User: The target is a bacterial Xre family DNA binding protein. Its site mixes charged helical side chains, exposed loop backbone and a proline-rich tail, so how can an antibody Fv satisfy the polar groups while covering the nonpolar ones?

Target: MPGKIGNHIRQLRFAHGQMTQEALAQAVGITRQTVIALEAERYAPSLDLALRLAAEFGIGVDRVFFRRDADGMPPAPLPTEPTT

Starting Fv: VH: QVQLLESGGKLVKPGGSLRLSCAASGFTFSRYDMIWIRQAPGKGLEWISYILHKGKLIIYADSLMGRFTISRDNAKNSLYLQMNSLRTEDTAVYYCARGTLLYVPTSIIYQIINHWGQGTLVTVSS VL: DIVMTQSPLSLPVTPGEPASISCRSSQSLVRDDGESALEWYLQKPGQSPQLLIYLESYRFSGVPDRFSGSGSGTDFTLKISRVEAEDAGVYYCMQSYSSTRTFGGGTKVEIK

The two are predicted to dock like this:
């Protein structure tokens, strides 16, 4: 859906040792059902919850959540690390 | 430069214990998942264990569960492997490795193992 | 665990000629996104392993374009179009599909 908040939570869990939805839920203090709803994009988290989720993956919130464009597509990928 | 330096490998008798260390530098250690991989002399690579950057998720190869314990101290930029009840089959070079998260085009996210230490030799012999 | 079977065990190659290494998994490595969770590593004599290919066919940064990977979900191939002396070593495939990674047994490439 255009303008909807998308996320990479499922892919990030899998990239981090096949972390379960339950493990992530416990780590950030929410229910497994809330993690399921986030992954299905049925629920946009509060900023506080989004920051806690990002901290759990050790990355910036902008690497976990994004706004879908007019075609319902995610934005262009961000670099892994900025060059300095 | 990302640098990983294993230490603690030595000769140990069967049934003994040994703790390996991996000192990390050149990156923010607490943001990266870490891996132990070993290689018996003249043999192939064997993945041993994985630890999440915060240490909350730990995975072991099935054959090694119960005897080895992976841990990390993010304040000291260090990864550890505690090995107990050592057997001659545990003789190997032990590598510390870092996972790196890639954002591949079309929103693909993938963890690779692209930085390896030089390894430390553990010999288990009577 | 997912069993990874490599062939051949040893591959003598004349410099400048192509080389082909096979890897087979005991189950499909195709992810939900359609990519295969298969990596290739090279361990040169006396060195730690280095990543060559990830997601079946993506070359890691700095890897020469003479290396290419392909596959079909359970059968994977690493090709070296023109082998050079520096390509000598043992090549390993590894699956990252499951939480417990597993390596293939290795293929030793020898330069004649």
């Amino acid at each position: 859906m255009p303008g909807k908040i998308g996320n990479h939570i499922r892919q990030l869990r899998f990239a981090h040792g096949q972390m379960t939805q339950e493990a992530l839920a416990q780590a950030v203090g929410i229910t497994r059902q809330t993690v399921i709803a986030l992954e299905a994009e049925r629920y946009a988290p509060s900023l506080d919850l989004a920051l806690r989720l990002a901290a759990e993956f050790g990355i910036g919130v902008d690497r976990v959540f994004f706004r879908r464009d007019a075609d319902g597509m995610p934005p262009a990928p961000l670099p892994t690390e900025p060059t300095t | 430069q990302v640098q990983l330096l294993e230490s603690g490998g030595k000769l140990v008798k069967p049934g003994g214990s040994l703790r390996l260390s991996c000192a990390a530098s050149g990156f923010t250690f607490s943001r990266y998942d870490m891996i132990w991989i070993r290689q018996a002399p003249g043999k192939g690579l064997e993945w041993i264990s994985y630890i999440l950057h915060k240490g909350k998720l730990i995975i072991y190869a099935d054959s090694l569960m119960g005897r080895f314990t992976i841990s990390r101290d993010n304040a000291k930029n260090s990864l550890y492997l505690q090995m107990n009840s050592l057997r001659t089959e545990d003789t190997a070079v032990y590598y510390c490795a870092r996972g790196t998260l890639l954002y591949v085009p079309t929103s693909i996210i993938y963890q690779i193992i692209n930085h390896w230490g030089q390894g430390t030799l553990v010999t288990v012999s009577s | 665990d997912i069993v990874m079977t490599q062939s051949p065990l040893s591959l003598p190659v004349t410099p400048g000629e192509p080389a082909s290494i096979s890897c087979r998994s005991s189950q499909s490595l195709v992810r939900d996104d359609g990519e295969s969770a298969l990596e290739w590593y090279l361990q040169k004599p006396g060195q730690s392993p280095q990543l060559l290919i990830y997601l079946e066919s993506y070359r890691f940064s700095g890897v020469p374009d003479r290396f290419s990977g392909s596959g079909s979900g359970t059968d994977f191939t690493l090709k070296i179009s023109r082998v050079e002396a520096e390509d000598a070593g043992v090549y390993y495939c590894m699956q990252s599909y499951s939480s417990t990674r597993t390596f293939g047994g290795g293929t030793k490439v020898e330069i004649k």

Expert: That depends on matching each side chain to its surroundings. All structures and outcomes here are computed, with binding judged from predicted interfaces rather than measured. Each candidate is compared with the reference, the best design so far. Numbering is sequential along each chain and follows no antibody scheme.

User: How would heavy-chain Ile59 to Asp and Tyr103 to Ile change the interaction?

Expert: They are predicted to weaken it. In the reference, Ile59 rests against target Gly17, while Tyr103 lies along target Arg63 and hydrogen bonds to its backbone. The candidate has no reliable placement, and neither mutation can be blamed alone.

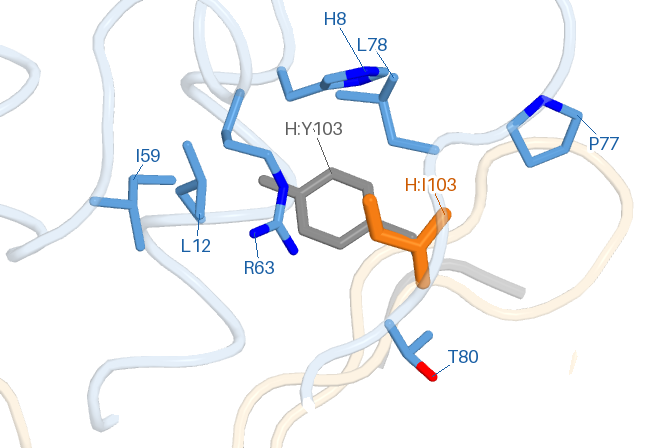
Heavy-chain Tyr103 to Ile near target Arg63 and Leu78, with the old side chain gray, the new one orange and target residues blue. These views use one predicted model apiece and draw its polar contacts as dashes; the text goes by what most predictions agree on, which may be fewer bonds.

User: Does heavy-chain Tyr50 to Asp make a better or a worse binder?

Expert: A worse one, by prediction. Tyr50 covers target His16 and Gly17 and hydrogen bonds to the Gly17 backbone. No dependable complex emerges with Asp, which is probably too short and too charged to replace the ring against this loop.

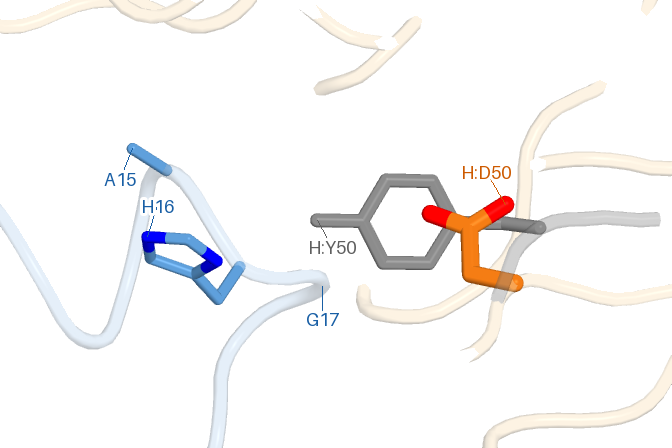
Heavy-chain Tyr50 to Asp beside target Ala15, His16 and Gly17.

User: Would heavy-chain Lys54 to Ile with Ile108 to His raise or lower binding?

Expert: Lower it, the prediction says. Lys54 forms a salt bridge with target Glu56, whereas Ile108 only grazes target Gln11. Losing the charge pair is a plausible cause, but the mutations come together and the candidate's position is uncertain.

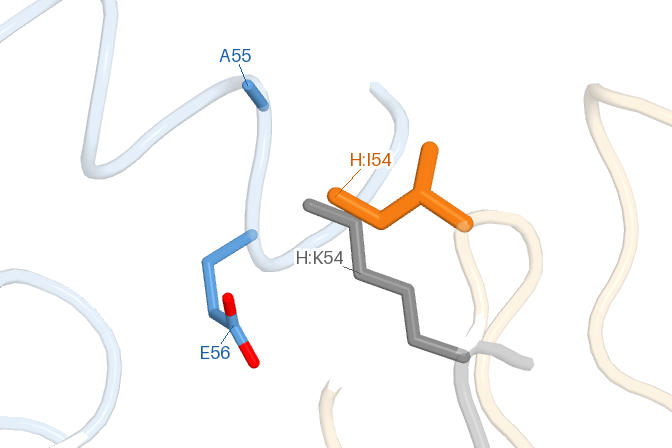
Heavy-chain Lys54 to Ile beside target Ala55 and Glu56.

User: How would binding shift with heavy-chain Lys56 to His and light-chain Tyr97 to Gln?

Expert: It is expected to strengthen. His56 trades a salt bridge with target Glu56 for a hydrogen bond and also meets target Ala27. Gln97 keeps the backbone hydrogen bond to target Gln18, and light-chain Ser96 gains one. A closer fit in either region could be responsible. Both mutations enter the reference.

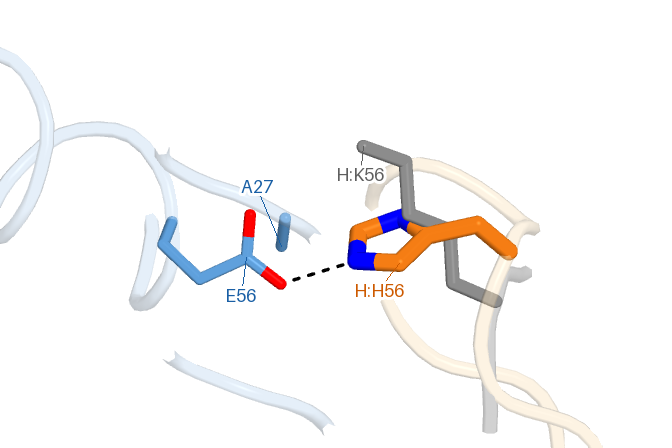
Heavy-chain Lys56 to His with target Ala27 and Glu56.

User: Is it true that heavy-chain Ser107 to Asn leaves binding unaffected?

Expert: Yes, predicted binding is essentially unaffected. Either residue hydrogen bonds to target Gln11 through its own backbone, which presumably makes the side chain matter little. The reference keeps Ser.

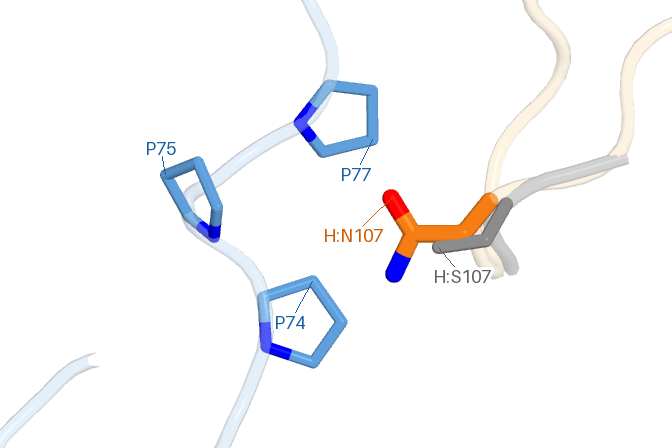
Heavy-chain Ser107 to Asn near target Pro74, Pro75 and Pro77.

User: What would heavy-chain Tyr103 to Leu and Tyr110 to Ile do to the interaction?

Expert: They would weaken it greatly, as modelled. Leu103 retains contact with target Leu78 and reaches Pro77, but gives up the tyrosine's packing and hydrogen bond at target Arg63. Position 110 only brushes target Ala15 either way, so the loss at Arg63 is the likelier cause, though it is not isolated.

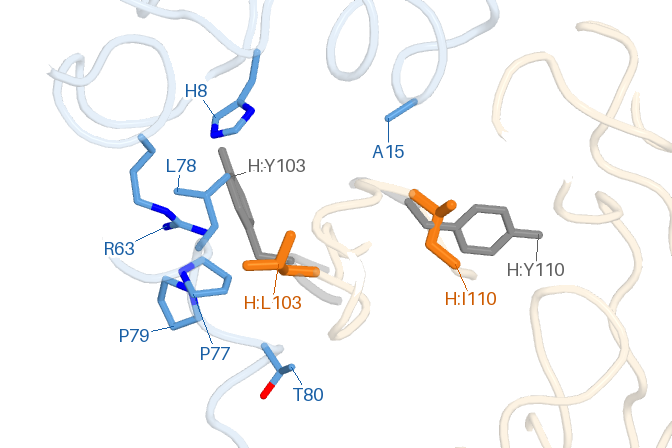
Heavy-chain Tyr103 to Leu and Tyr110 to Ile with target Ala15, Arg63, Pro77 and Leu78.

User: Is the binder better or worse with light-chain Arg31 to Asp and Asp32 to Tyr?

Expert: Far worse in the prediction, with no trustworthy bound arrangement. Asp32 pairs with the positive charge of target Arg10, while Arg31 hardly meets target Gln11. Tyrosine cannot preserve that salt bridge, and reversing the neighbouring charge may add to the cost.

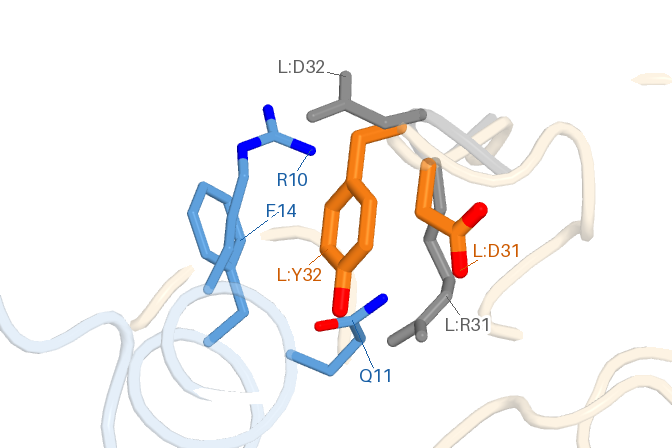
Light-chain Arg31 to Asp and Asp32 to Tyr near target Arg10, Gln11 and Phe14.

User: Relative to the reference, would heavy-chain Ser107 to Phe raise or lower binding?

Expert: Neither; computed binding stays about level. Phe keeps the backbone hydrogen bond to target Gln11 and spreads over the target's tail from Pro74 to Pro77. Aromatic rings often suit prolines, yet this added contact brings no clear benefit, and Ser stays.

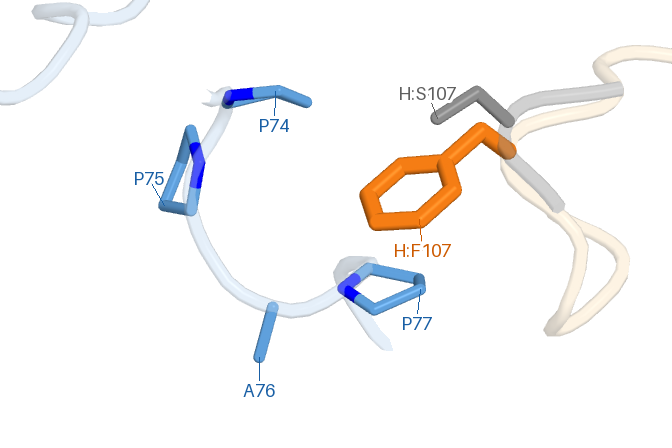
Heavy-chain Ser107 to Phe beside target Pro74, Pro75, Ala76 and Pro77.

User: How would binding shift if the heavy chain took on Leu52 to His and Tyr103 to Asp?

Expert: It is not expected to shift. His52 exchanges packing against target His16 and Met19 for hydrogen bonds to the side chain and backbone of target Glu56. Asp103 replaces the tyrosine's contacts with a salt bridge to target Arg63. Meanwhile, heavy-chain Ser107 and Ile109 lose their backbone bonds to target Gln11. Gains and losses may cancel, and neither mutation is kept.

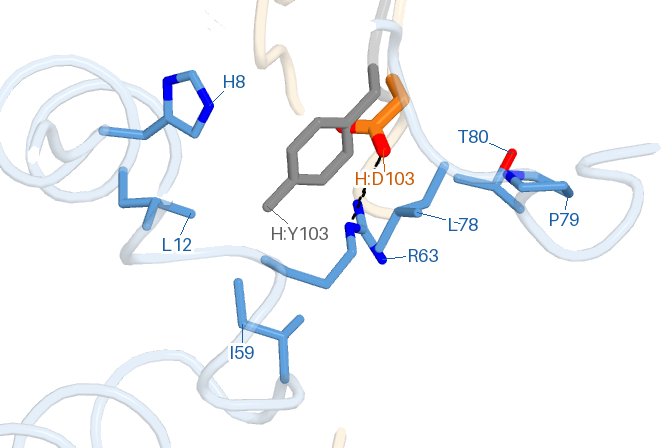
Heavy-chain Tyr103 to Asp near target Arg63, Leu78 and Thr80.

User: Would heavy-chain Ile109 to Met with light-chain Asp32 to Tyr leave binding unaffected?

Expert: No, predicted binding drops. Met109 still touches target His8 and Leu12, but its packing moves from Gln11 to Arg63, and heavy-chain Tyr103 loses its hold on that arginine. Light-chain Tyr32 lies against target Arg10, Gln11 and Phe14 without the former salt bridge. Either disruption could explain the drop.

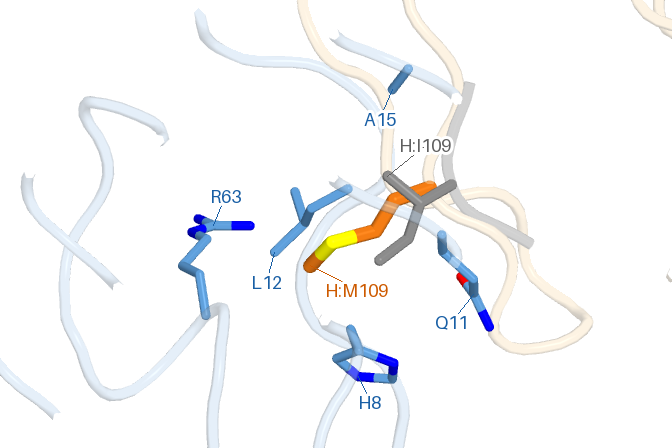
Heavy-chain Ile109 to Met among target His8, Gln11, Leu12 and Arg63.

User: How would heavy-chain Leu102 to His change the interaction?

Expert: It would weaken it, according to the prediction. Both side chains sit against target Thr80, so the contacts do not explain the difference.

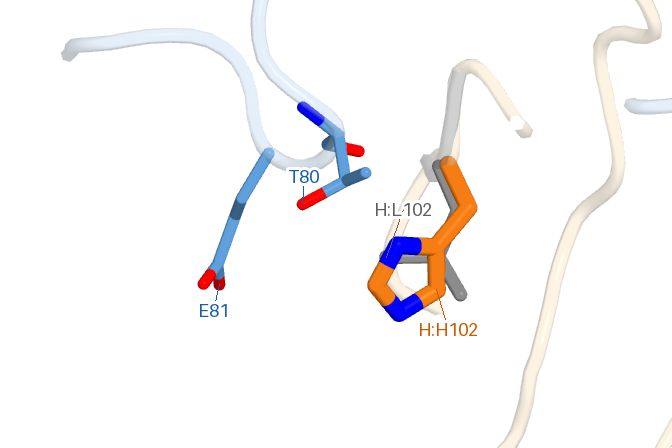
Heavy-chain Leu102 to His beside target Thr80 and Glu81.

User: Do light-chain Ser96 to Gly and Gln97 to Tyr give a better or a worse binder?

Expert: Neither; it is modelled as comparable. Position 96 loses its backbone hydrogen bond to target Gln18, while position 97 keeps its own. Restoring Tyr without evident cost hints that heavy-chain His56 matters more in the earlier gain, although Gly96 clouds the comparison. The reference stands.

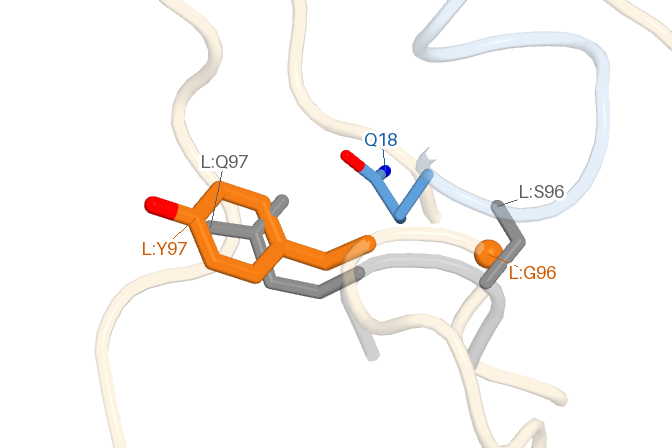
Light-chain Ser96 to Gly and Gln97 to Tyr beside target Gln18.

User: Should heavy-chain Pro105 to Ser and Ile108 to Val raise or lower binding?

Expert: They are predicted to raise it. Ser105 just skims target Pro77, where the proline has no stable contact, and Val108 loses a faint touch on target Gln11. However, heavy-chain Thr106 now settles against target Pro74 and Pro77, while heavy-chain Leu52 slips off target Met19. The pair may let its loop fit the tail better. Both are carried forward.

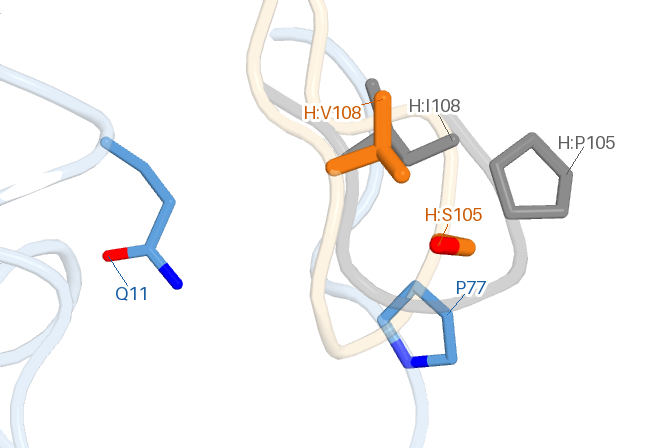
Heavy-chain Pro105 to Ser and Ile108 to Val with target Gln11 and Pro77.

User: Which way would binding move with heavy-chain Tyr103 to Ser?

Expert: Sharply down in the prediction, which finds no convincing placement. This candidate isolates position 103. Serine retains a hydroxyl but probably lacks the reach to bond with the backbone of target Arg63 or to cover Arg63 and Leu78. Unlike Asp, it offers no compensating charge.

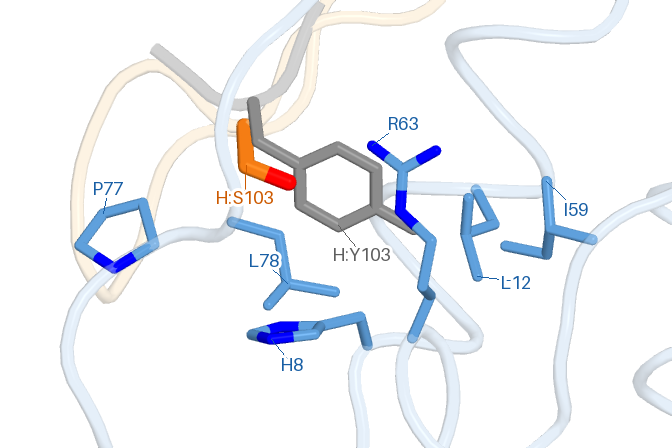
Heavy-chain Tyr103 to Ser near target Arg63, Pro77 and Leu78.

User: Is binding unaffected by heavy-chain Gly26 to Ile and Asp33 to Ser?

Expert: Yes, essentially, as computed. Position 26 loses a marginal contact with target Thr84, and position 33 its hydrogen bond to target His16. New contacts elsewhere may compensate, including heavy-chain Leu101 against His16 and heavy-chain His53 bonding to the backbone of target Ala55. Neither mutation is adopted.

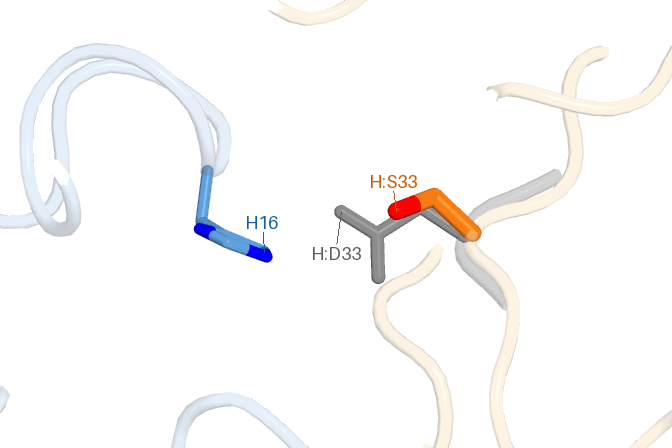
Heavy-chain Asp33 to Ser beside target His16.

User: How would heavy-chain Leu52 to Tyr alter the interaction?

Expert: It is predicted to strengthen it. In the reference, Leu52 leans only on target His16. Tyr keeps that contact, extends to target Met19 and Glu56, and hydrogen bonds to the glutamate's side chain and backbone. It seems to combine the packing of Leu with the polar bonding seen for His. Elsewhere, heavy-chain Gln111 gains a bond to the backbone of target Ala15, and light-chain Gln97 loses its bond to target Gln18. Tyr52 joins the reference.

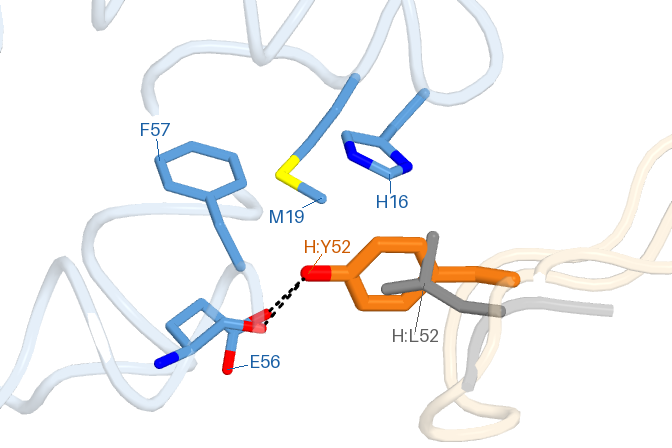
Heavy-chain Leu52 to Tyr among target His16, Met19, Glu56 and Phe57.

User: Would heavy-chain Tyr32 to Phe and light-chain Ser98 to Phe make the binder better or worse?

Expert: Neither; expected binding stays comparable. Phe32 turns a glancing contact with target Thr83 into a fuller one, while position 98 remains at the fringe of target Gln18. These edge contacts appear to add little, and the reference is unchanged.

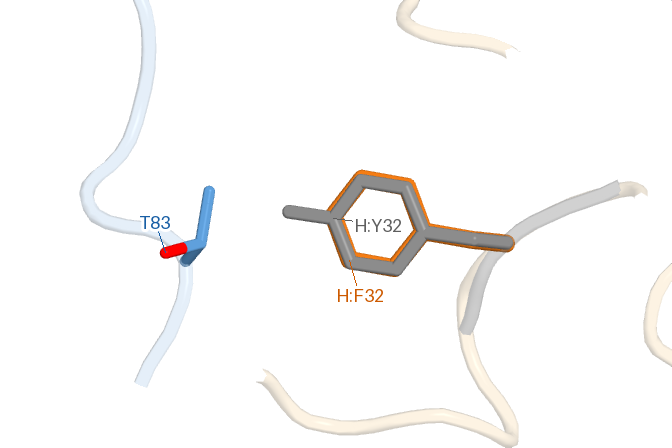
Heavy-chain Tyr32 to Phe beside target Thr83.

User: Would heavy-chain Leu101 to Asn with light-chain Arg31 to Gln raise or lower binding?

Expert: Lower it, as modelled. Leu101 sits loosely by target Leu12, Ala15 and His16, whereas Asn hydrogen bonds to His16. Light-chain position 31 has no lasting contact either way, and heavy-chain Tyr103 parts from target Leu78. An amide may suit this partly nonpolar patch poorly, though the two mutations cannot be separated.

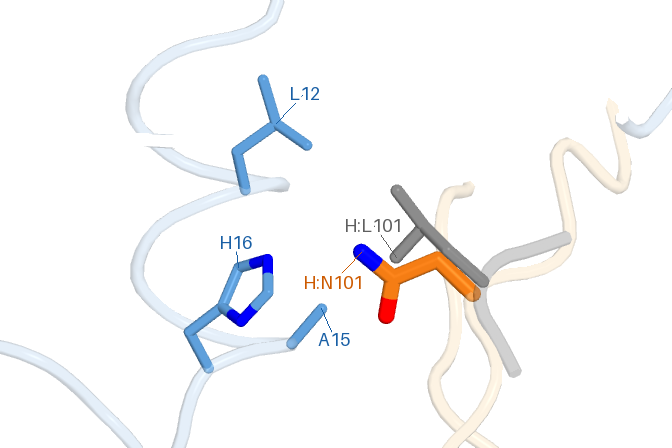
Heavy-chain Leu101 to Asn near target Leu12, Ala15 and His16.

User: Which design is best overall?

Expert: The one carrying heavy-chain Leu52 to Tyr, Lys56 to His, Pro105 to Ser and Ile108 to Val, plus light-chain Tyr97 to Gln. Its predicted binding is far better than the starting design's, and its interface is modelled with confidence.

Final Fv: VH: QVQLLESGGKLVKPGGSLRLSCAASGFTFSRYDMIWIRQAPGKGLEWISYIYHKGHLIIYADSLMGRFTISRDNAKNSLYLQMNSLRTEDTAVYYCARGTLLYVSTSVIYQIINHWGQGTLVTVSS VL: DIVMTQSPLSLPVTPGEPASISCRSSQSLVRDDGESALEWYLQKPGQSPQLLIYLESYRFSGVPDRFSGSGSGTDFTLKISRVEAEDAGVYYCMQSQSSTRTFGGGTKVEIK

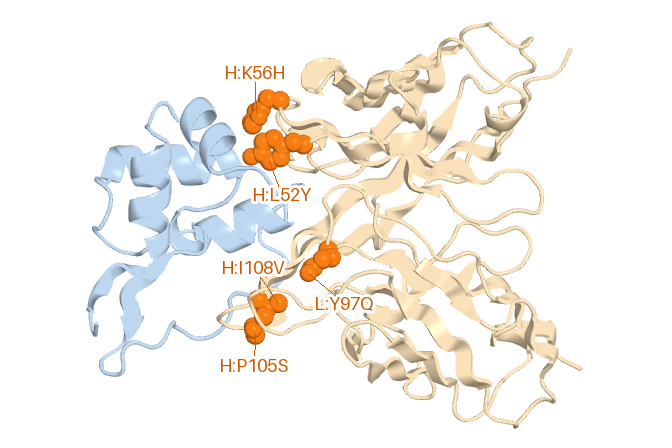
The whole final complex, with the target pale blue, the binder pale orange and side chains that differ from the start as orange spheres.

User: What does this target want from a binder?

Expert: The predictions favor tyrosines that both pack and hydrogen bond: heavy-chain Tyr50 at target His16 and Gly17, heavy-chain Tyr52 spanning target His16, Met19 and Glu56, and heavy-chain Tyr103 at target Arg63. Single mutations support each of these, as well as Leu over His at heavy-chain position 102.

Less directly, paired mutations favor heavy-chain Lys54 and His56 around target Glu56, light-chain Asp32 opposite target Arg10, and nonpolar heavy-chain Leu101 and Ile109 near target Leu12. They also favor heavy-chain Ser105 with Val108, a combination that brings the intervening Thr106 against the target's prolines.

The changes to avoid are those that shrink the central tyrosines or remove a salt bridge without supplying another polar partner. Heavy-chain position 107 tolerates varied side chains, but added bulk there or at the edges of the site brings no predicted gain.